# Reading an antibody interface on ribosomal protein uL29, one mutation at a time

The target is uL29, a protein of the large ribosomal subunit: MPLLRTKEIRGMDAEAIAKKLVELRDELMHERGVAAMGGAPPNPGKIRALRKNIARILTIMREEERLGRGQVPAAGKKPAPAGEES

The binder is an antibody Fv, with a heavy chain (HC) and a light chain (LC), each numbered sequentially from its first residue. The starting design: VH: QVQLVQSGAEVKETGESLNISCKVSGNGGRFFDISWVRQMPGNGLEWMGRINIKNSRTNYRPSFQGHVTISADKSTSTAYLQWRSLKASDTAMYYCARRVLIYVDDFGVTLTFDIWGQGTMVTVSS VL: EIVMTQSPLTLPVTPGAPASISCRSSQSLLDRYGKNYLDWYLQKPGQSPQLLIYLASNRASGVPDRFSGSGSGTDFTLKISRVEAEDVGVYYCMQNLHNNDFGQGTRLEIK

The two are predicted to dock like this:
């Protein structure tokens, strides 16, 4: 399974990211389930690659959250924005 | 710091066209989309459809397909809800809401409405 | 389309008392990983809705711990352990599995 490039992840929309995470989780659970049931030999390289792709998506999501919150953390209280006009 | 700022209230006649807007103010991040939600007077919330502002991909509740148009302008980070011919039954409060990706533990991922616009009241007289 | 049915539709509560709101879906909201795609929103008088709970049981940021969500499959509950005056408003459940459908709302009133 190829590693997802950072550029590819950043180009996906939110629904595509959610779908990809589900797909990767489905595949990871399949690989774990086969190994746990004593079926086909486990593929540790595939399991490691799936985990790496998931982790990479999550890292980019956390980076986007930091950037989306601005450069200064909120003061801990969330004031309701007054009806400010654009 | 992100806000959804909607256009002002509208008073219209049956048969007129209308375009209301929802601007994403501030850094909205990379992974979100915008939904429109209707609330008719005295009634609950009704999801109408959504749009990804960056690629204009839409998804409509079937009952609204063909009755409204959802569009976006990525250069201004603005989503739109449009009617070509208003009906009295279109009288309602219209909200836009940002849907963001949330990850919970190893297996929980969802898209949920974390930020809502202030609403746009549309009144259509027959 | 998934029909979401809330009960009661109106819930008068004495300040400090617990409150419980039921939400039932016409289809299971449970995925194969044990996650329930059910969110709760509060619309206070004159305000936009605000997120309270996502994935049935996770409180959104800033939501007091007196709010809790539970349930699975087709039956879900929002509980408020001690109702405060600021909790007045209409509570909506929303399915988040196939697009979005809201319940009809439960109006919480102080009495």
């Amino acid at each position: 399974m190829p590693l997802l490039r950072t550029k590819e992840i950043r180009g996906m929309d939110a629904e595509a990211i959610a779908k990809k995470l589900v797909e990767l989780r489905d595949e990871l659970m399949h690989e774990r389930g086969v190994a746990a049931m004593g079926g086909a030999p486990p593929n540790p390289g595939k399991i490691r690659a799936l985990r790496k792709n998931i982790a990479r998506i999550l890292t980019i999501m956390r980076e986007e959250e930091r950037l989306g919150r601005g450069q200064v953390p909120a003061a801990g209280k969330k004031p309701a924005p007054a009806g400010e006009e654009s | 710091q992100v806000q959804l700022v909607q256009s002002g209230a509208e008073v219209k006649e049956t048969g007129e066209s209308l375009n209301i807007s929802c601007k994403v103010s501030g850094n909205g991040g990379r992974f979100f989309d915008i939904s429109w939600v209707r609330q008719m007077p005295g009634n609950g919330l009704e999801w109408m459809g959504r749009i990804n502002i960056k690629n204009s991909r839409t998804n409509y509740r079937p009952s609204f397909q063909g009755h409204v148009t959802i569009s976006a302008d990525k250069s201004t980070s603005t989503a739109y809800l449009q009617w070509r011919s208003l009906k009295a039954s279109d009288t309602a409060m219209y909200y836009c809401a940002r849907r963001v990706l949330i990850y919970v533990d190893d297996f929980g991922v969802t898209l949920t409405f974390d930020i809502w616009g202030q609403g746009t009241m549309v009144t259509v007289s027959s | 389309e998934i029909v979401m049915t809330q009960s009661p539709l109106t819930l008068p509560v004495t300040p400090g008392a617990p409150a419980s709101i039921s939400c039932r879906s016409s289809q299971s909201l449970l995925d194969r990983y044990g996650k329930n795609y059910l969110d709760w929103y509060l619309q206070k008088p004159g305000q936009s809705p605000q997120l309270l709970i996502y994935l049935a049981s996770n409180r959104a940021s800033g939501v007091p711990d007196r709010f809790s969500g539970s349930g699975s499959g087709t039956d879900f509950t929002l509980k408020i352990s001690r109702v405060e005056a600021e909790d007045v408003g209409v509570y909506y459940c929303m399915q988040n599995l196939h697009n979005n459908d809201f319940g009809q709302g439960t109006r919480l009133e102080i009495k």

The site is formed by two target helices, roughly Ile9 to Met29 and Ile54 to Gly68, with a short turn at Met12 and Asp13. It mixes a greasy strip (Ile17, Ala18, Leu58, Met61) with acidic residues (Asp13, Glu15, Asp26, Glu64) and a few basic ones (Arg10, Arg25). In the starting model, HC Phe31, Leu101, Tyr103 and Leu111 cover greasy surface. HC Arg30, Arg50, Arg57 and Arg99 pair with acids, and LC Tyr33 and Arg32 reach the Arg25 and Asp26 region.

Every structure and every verdict on binding here is computed; nothing has been measured. Each variant is compared with the working design, the best one so far.

## LC N100H

Is N100H, in the third light-chain loop (CDR-L3), likely to make the binder stickier toward the target?

No, likely unchanged, so the working design stays. Asn100 has no lasting contact with the target, and neither does His100. The modelled binder does resettle, and HC Asn55 loses its hydrogen bond to target Asp13. A side chain that meets nothing probably has little to offer when swapped for another that meets nothing.

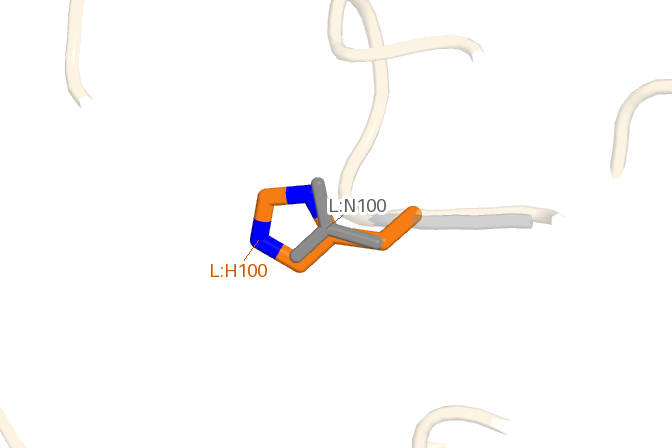
Close-up of LC N100H, with the old side chain in gray and the new one in orange, and no target residue close enough to be drawn in blue. Throughout, dashed lines are the polar contacts of just the one model drawn; the text follows the consensus of the predictions, so the two can differ.

## HC N27G, L101Y and L111I

Will N27G in CDR-H1, together with L101Y and L111I in CDR-H3, let the binder engage the target more strongly?

No, far less strongly, by prediction, and the mutations are dropped. In the working design, Asn27 only grazes target Leu67 and Gly68. Leu101 sits against Ile17, Ala18 and Met61, and Leu111 covers Ala14 and Glu15. The model of the variant is too uncertain to show what replaces these contacts. Tyr101 brings a polar hydroxyl to a greasy pocket, which may hurt, but three mutations changed together and the blame can't be divided.

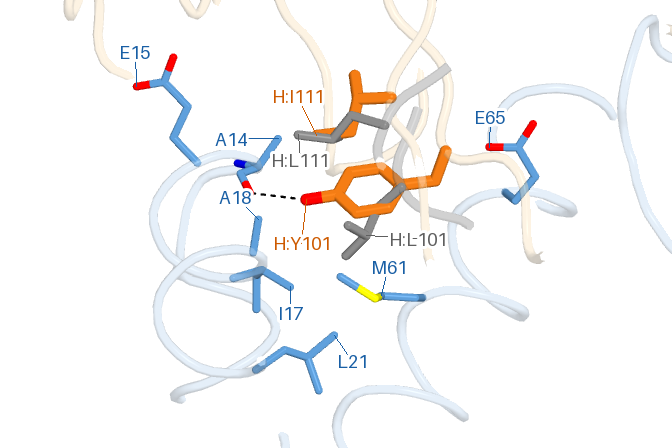
Close-up of HC L101Y and L111I, with target residues including Ala14, Glu15, Ile17, Ala18 and Met61.

## HC L111I and LC Y33N

Does the variant pairing HC L111I with LC Y33N, in CDR-L1, enhance binding of the binder to the target?

No, it is predicted to reduce binding, and the working design stays. HC Leu111 rests on target Ala14 and Glu15. LC Tyr33 does more: it lies against Arg25 and Met29, and its side chain hydrogen-bonds to Asp26 and to the backbone of Arg25 and Asp26. The new contacts can't be read with confidence. Asn is polar but lacks the aromatic ring, so lost ring contact is a plausible cause, though L111I may contribute.

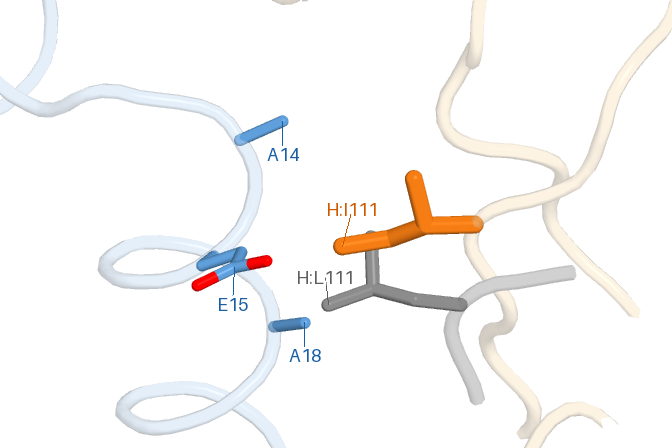
Close-up of HC L111I, with target residues Ala14, Glu15 and Ala18.

## HC D106I

Is D106I, in CDR-H3, likely to make the binder stickier toward the target?

No, likely unchanged; the working design is kept. Asp106 meets target Arg25 through its own backbone, and Ile106 keeps that hydrogen bond while adding contact with Ile54. As the pose moves, HC Phe107 gains a backbone hydrogen bond to Arg25, while LC Tyr33 loses one to the backbone of Arg25. A bond made by the binder's backbone can outlast a change of side chain, which may be why so little is lost.

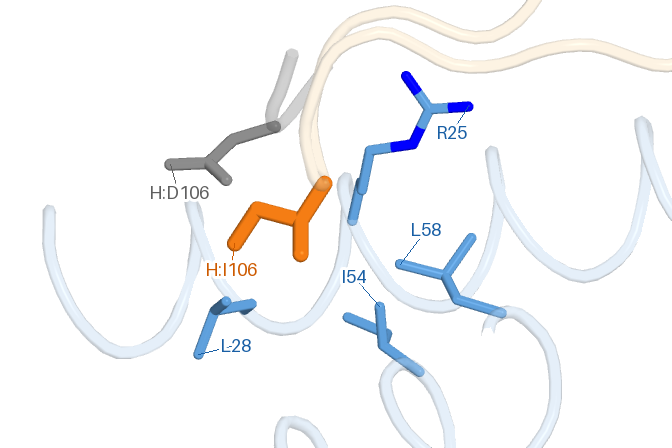
Close-up of HC D106I, with target residues Arg25, Leu28, Ile54 and Leu58.

## HC R57V and Y103W, LC Y33N

Will HC R57V in CDR-H2, HC Y103W in CDR-H3 and LC Y33N in CDR-L1 together let the binder engage the target more strongly?

No, less strongly, according to the prediction, and none is carried forward. HC Arg57 forms a salt bridge with target Asp13, HC Tyr103 lies on Leu58 and Met61, and LC Tyr33 holds the Arg25 and Asp26 region. What the new residues touch is unclear in the model. Val carries no charge, so it can't replace the salt bridge to Asp13; that is one likely cost, but not one this trio isolates.

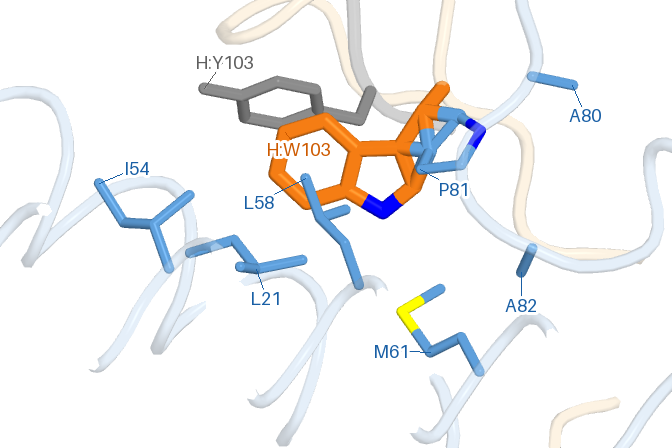
Close-up of HC Y103W, with target residues including Leu21, Ile54, Leu58 and Met61.

## HC F32Y and L101M

Does the variant with F32Y in CDR-H1 and L101M in CDR-H3 enhance binding of the binder to the target?

No, it is predicted to reduce binding, so the working design stands. Phe32 makes only light contact with target Ala14, while Leu101 is set into Ile17, Ala18 and Met61. The variant's contacts can't be read reliably. Met is greasy too, so polarity at 101 can't be the explanation; a difference in shape, or the hydroxyl added at 32, might be.

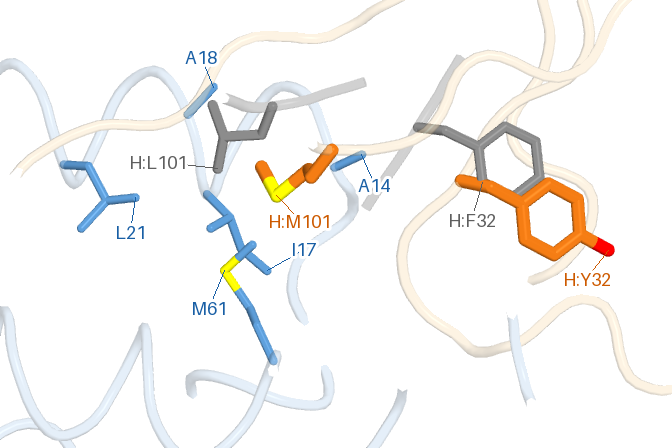
Close-up of HC L101M and F32Y, with target residues Ala14, Ile17, Ala18, Leu21 and Met61.

## HC N27F, F31W and F107E

Is the set N27F and F31W, both in CDR-H1, with F107E in CDR-H3, likely to make the binder stickier toward the target?

No, likely unchanged, and the working design stays. Phe27 now lies on target Arg69, where Asn27 had grazed Leu67 and Gly68. Trp31 keeps much of Phe31's greasy contact (Ile9, Ala14, Ile17, Ile60, Met61), gives up Arg10 and Glu64, and hydrogen-bonds to the backbone of Met12. Glu107 only brushes Arg25, where Phe107 had covered Arg25 and Met29. One large aromatic standing in for another may explain the tolerance at 31, though gains and losses could be cancelling.

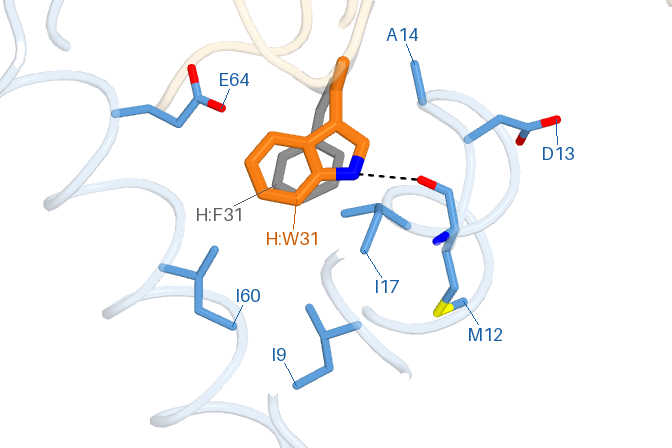
Close-up of HC F31W, with target residues including Ile9, Met12, Asp13, Ala14 and Ile17.

## HC N27V

Will N27V, in CDR-H1, let the binder engage the target more strongly?

No, about as strongly, by prediction; the mutation isn't kept. Asn27 touches target Leu67 and Gly68 lightly, and Val27 touches Gly68 and Arg69 just as lightly. The pose moves and HC Phe31 loses its contact with Arg10. With so little contact at 27 before or after, a small effect is unsurprising.

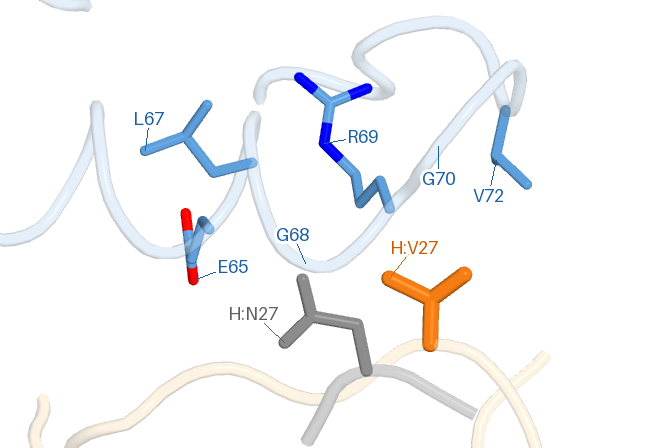
Close-up of HC N27V, with target residues including Leu67, Gly68 and Arg69.

## HC F31H and F107W

Does the variant with F31H in CDR-H1 and F107W in CDR-H3 enhance binding of the binder to the target?

No, it is predicted to reduce binding, and the working design remains. Phe31 sits among target Ile9, Arg10, Ala14, Ile17, Ile60, Met61 and Glu64, and Phe107 rests on Arg25 and Met29. The model doesn't show the replacements' contacts clearly. His is smaller and more polar than Phe, a poor match for a largely greasy pocket, so F31H is a reasonable suspect, but F107W came with it.

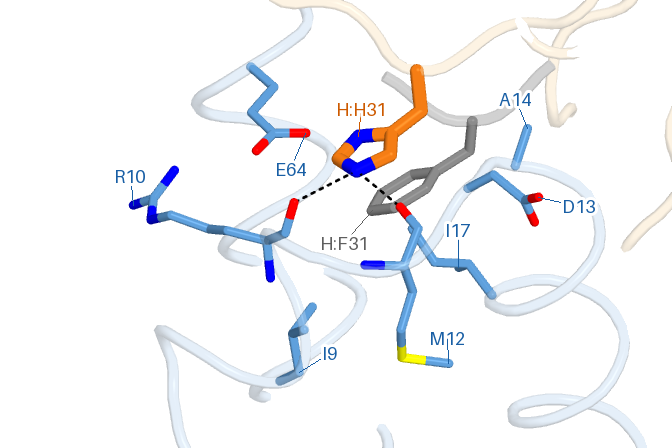
Close-up of HC F31H, with target residues including Ile9, Arg10, Ala14, Ile17 and Glu64.

## HC G29L and Y103R

Is the pair G29L in CDR-H1 and Y103R in CDR-H3 likely to make the binder stickier toward the target?

Yes, likely stickier, and both mutations enter the working design. Gly29 merely brushes target Glu64 and Gly68, whereas Leu29 lies against Glu64. Arg103 keeps Tyr103's contact with Leu58 and Met61 and adds a salt bridge with Glu65, despite sitting near like-charged Arg62. In the shifted pose, HC Val2 reaches Gln71 and Phe31 gains a backbone hydrogen bond to Glu64, while Asp106 loses its backbone bond to Arg25. The new charge pairing probably helps, but the pair doesn't show how much each mutation gives.

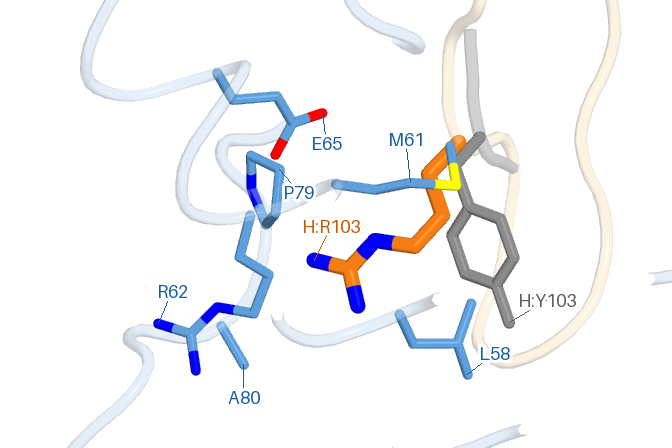
Close-up of HC Y103R, with target residues including Leu58, Met61, Arg62 and Glu65.

## HC N27V and D114Q

Will N27V, now on the new working design and joined by D114Q in CDR-H3, let the binder engage the target more strongly?

No, far less strongly, by prediction, and both are dropped. Asn27 and Val27 each make only slight contact, with target Gln71 and Gly68 respectively, and residue 114 has no lasting contact either way. Elsewhere, HC Val2 leaves Gln71, Phe31 leaves Ile9, and Arg30 loses its backbone hydrogen bond to Glu64, though Arg30, Phe31 and Phe107 gain other contacts. These mixed changes don't account for so large a drop.

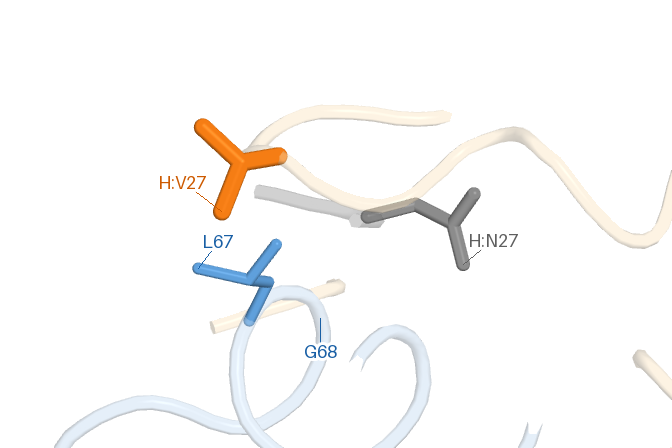
Close-up of HC N27V on the newer design, with target residues Leu67 and Gly68.

## HC L29A

Does the L29A variant, changed only in CDR-H1, enhance binding of the binder to the target?

No, it is predicted to reduce binding, so Leu29 stays. Leu29 lies against target Glu64; Ala29 just brushes it. The pose also shifts, costing HC Phe31 its backbone hydrogen bond to Glu64 and Arg103 its salt bridge with Glu65. Ala's smaller side chain probably covers too little surface. As the only mutation, this one ties the predicted loss to position 29.

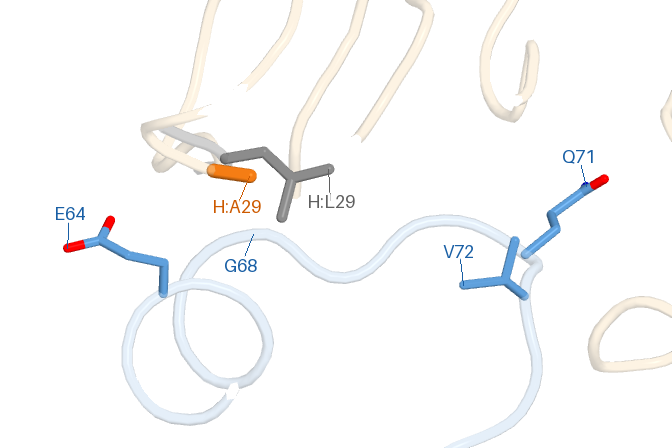
Close-up of HC L29A, with target residues Glu64, Gly68, Gln71 and Val72.

## HC G28S

Is G28S, next door in CDR-H1, likely to make the binder stickier toward the target?

Yes, likely stickier, and Ser28 joins the working design. Gly28 touches target Leu67 and Gln71 only in passing. The side chain of Ser28 hydrogen-bonds to the backbone of Leu67 and to Gln71, and also rests on Gln71. HC Gln1 now meets Ala74 and Arg30 meets Leu67, while Phe31 gives up Ile9. A small hydroxyl where Gly had no side chain to offer is a likely reason for the gain.

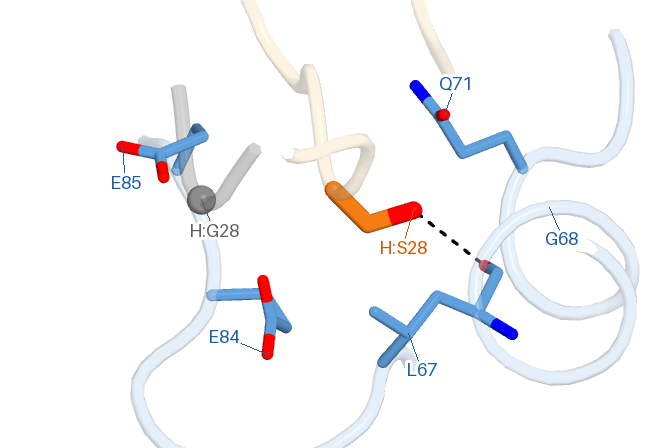
Close-up of HC G28S, with target residues including Leu67, Gly68 and Gln71.

## HC L29I, D106G and F107P

Will L29I in CDR-H1, with D106G and F107P in CDR-H3, let the binder engage the target more strongly?

No, about as strongly, by prediction, and the working design is unchanged. Ile29 holds target Glu64 but not Leu67. Asp106 had only a light touch on Leu58, and Gly106 has none. Pro107 keeps Arg25 but loses Phe107's contact with Ile54 and Leu58 and its backbone hydrogen bond to Arg25. HC Leu101 gains Ala14, and Gln1 loses Ala74. On contacts alone a drop would seem likely, so the even result is unexplained.

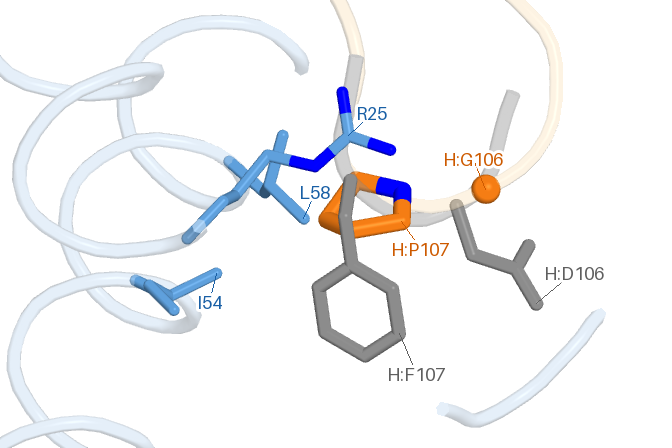
Close-up of HC F107P and D106G, with target residues Arg25, Ile54 and Leu58.

## HC R103S

Does the R103S variant, changed only in CDR-H3, enhance binding of the binder to the target?

No, it is predicted to reduce binding, and Arg103 is retained. In this working model, the one clear feature of Arg103 is its closeness to like-charged target Arg62. Ser103 makes a backbone hydrogen bond to Glu65. Those contacts alone would not foretell a loss. Ser does remove a positive charge from a neighborhood rich in Glu, which may matter more than the proximity to Arg62.

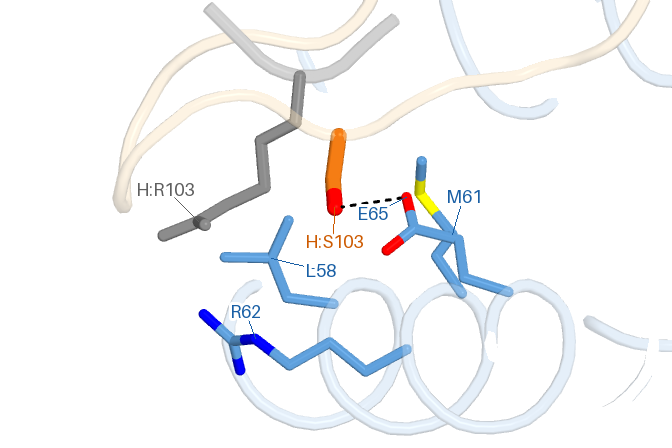
Close-up of HC R103S, with target residues Leu58, Met61, Arg62 and Glu65.

## HC L29F, N55M and L111Y

Is the trio L29F in CDR-H1, N55M in CDR-H2 and L111Y in CDR-H3 likely to make the binder stickier toward the target?

No, likely far less sticky, and the working design stands. Phe29 meets target Glu64 and Glu65 but leaves Leu67. Met55 loses Asn55's hydrogen bond to Asp13, and Tyr111 only skims Ala14 and Glu15, which Leu111 had covered. HC Arg30 trades its salt bridge with Glu63 for side-chain hydrogen bonds to the backbone of Arg10 and Met12. Met can't make the hydrogen bond Asn does, a likely part of the cost, but the three aren't separated.

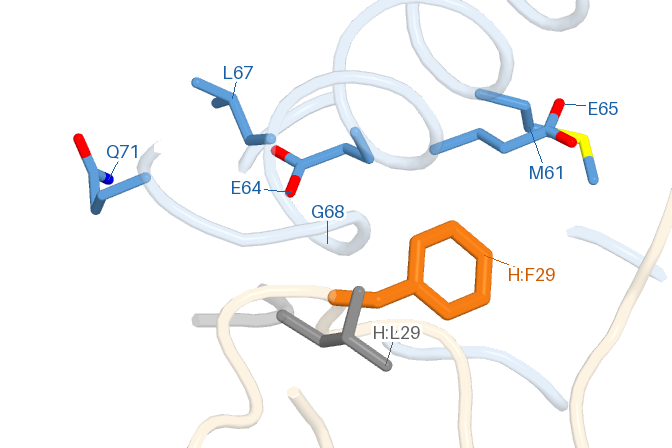
Close-up of HC L29F, with target residues including Glu64, Glu65, Leu67 and Gln71.

## HC T112S, LC D31N and K35Y

Will HC T112S in CDR-H3, with LC D31N and K35Y in CDR-L1, let the binder engage the target more strongly?

Yes, more strongly, by prediction, and all three are carried forward. None of the original residues has a lasting contact with the target; of the new ones, only LC Tyr35 does anything, lightly touching Arg25. The pose shifts: HC Arg103 reaches Met61, Asp106 reaches Leu58 and Phe107 reaches Leu21, while Arg30 loses its salt bridge with Glu64, Leu101 leaves Met61 and Val109 leaves Ala18. The contacts don't say which mutation matters, or clearly why the trio helps.

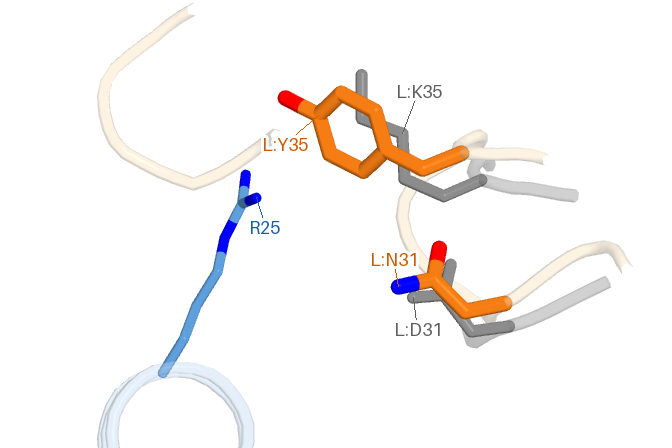
Close-up of LC K35Y and D31N, with target residue Arg25.

## HC F31H and L111S, LC Y33T

Does the variant with HC F31H in CDR-H1, HC L111S in CDR-H3 and LC Y33T in CDR-L1 enhance binding of the binder to the target?

No, it is predicted to reduce binding greatly, and the working design holds. HC Phe31 covers target Arg10, Ala14, Ile17, Ile60 and Glu64; His31 has no lasting contact. Ser111 only brushes Ala14, where Leu111 covers Ala14 and Glu15. LC Thr33 touches Val22 and Arg25 but loses Tyr33's hydrogen bonds to Asp26. Each swap gives up size, and two trade greasy surface for polar, so the large loss fits, though it can't be shared out.

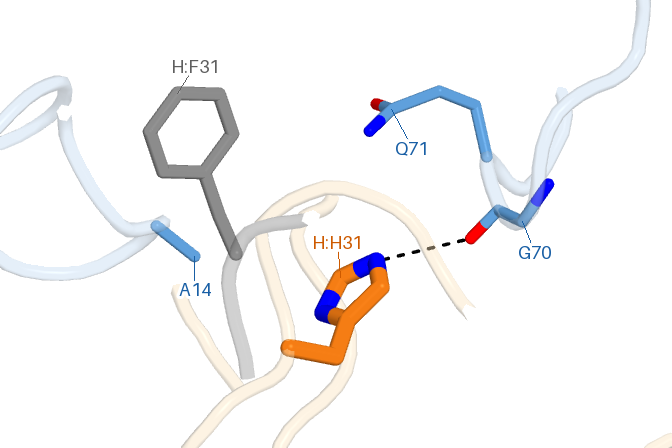
Close-up of HC F31H on the newer design, with target residues Ala14, Gly70 and Gln71.

## The design that comes out ahead

The best design overall is the working design that carries HC G28S, G29L, Y103R and T112S with LC D31N and K35Y. It is predicted to bind far better than the starting design, and its modelled interface is moderately confident: VH: QVQLVQSGAEVKETGESLNISCKVSGNSLRFFDISWVRQMPGNGLEWMGRINIKNSRTNYRPSFQGHVTISADKSTSTAYLQWRSLKASDTAMYYCARRVLIRVDDFGVTLSFDIWGQGTMVTVSS VL: EIVMTQSPLTLPVTPGAPASISCRSSQSLLNRYGYNYLDWYLQKPGQSPQLLIYLASNRASGVPDRFSGSGSGTDFTLKISRVEAEDVGVYYCMQNLHNNDFGQGTRLEIK

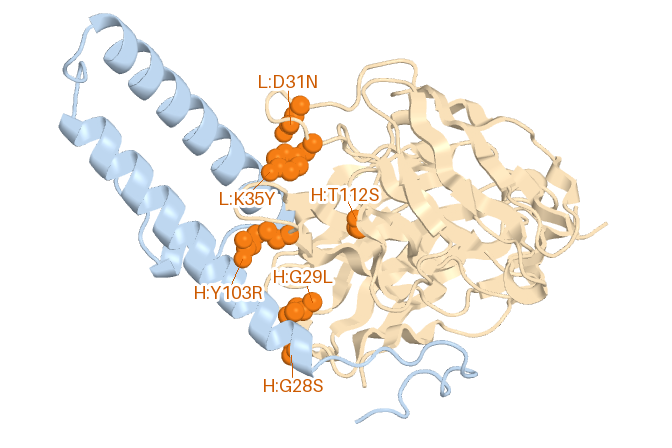
The whole final complex, with the target in pale blue, the binder in pale orange, and the side chains that differ from the start as orange spheres.

## What this target wants from a binder

The predictions favor a CDR-H1 that fills the end of the second target helix. Position 28 favors a small hydrogen-bonding side chain: Ser beside Leu67 and Gln71 beats Gly when tested alone. Position 29 favors a mid-sized greasy one. Ala alone is worse, Ile passes within an even trio, and Phe appears only in a much worse one. Position 31 seems to want a large aromatic against Ala14, Ile17 and Ile60: Trp is tolerated in company, while His falls in both combinations that include it.

In CDR-H3, position 103 favors Arg near the Glu-rich helix end, since Ser alone is worse. Leu101 and Leu111 look worth keeping against the greasy strip and Ala14, because every variant that changes either is worse, though never with that change alone. The same doubt applies to LC Tyr33, where an aromatic that can also hydrogen-bond seems to suit Arg25 and Asp26.

Acidic Asp13 and Glu15 call for positive or hydrogen-bonding partners. HC Arg57 and Asn55 meet Asp13, and losing either coincides with a worse prediction in a combination. HC Arg50 and Arg99 pair with Glu15 but were never varied.

Other positions look more forgiving. HC 106 accepts Ile alone, LC 100 accepts His, and HC 107 changes without loss in two trios. HC 27 accepts Val on its own, yet the same mutation with D114Q is far worse, so that pair is best avoided. Above all, the predictions advise against shrinking the greasy contacts, putting polar groups into them, or giving up the positive charges that face the target's acids.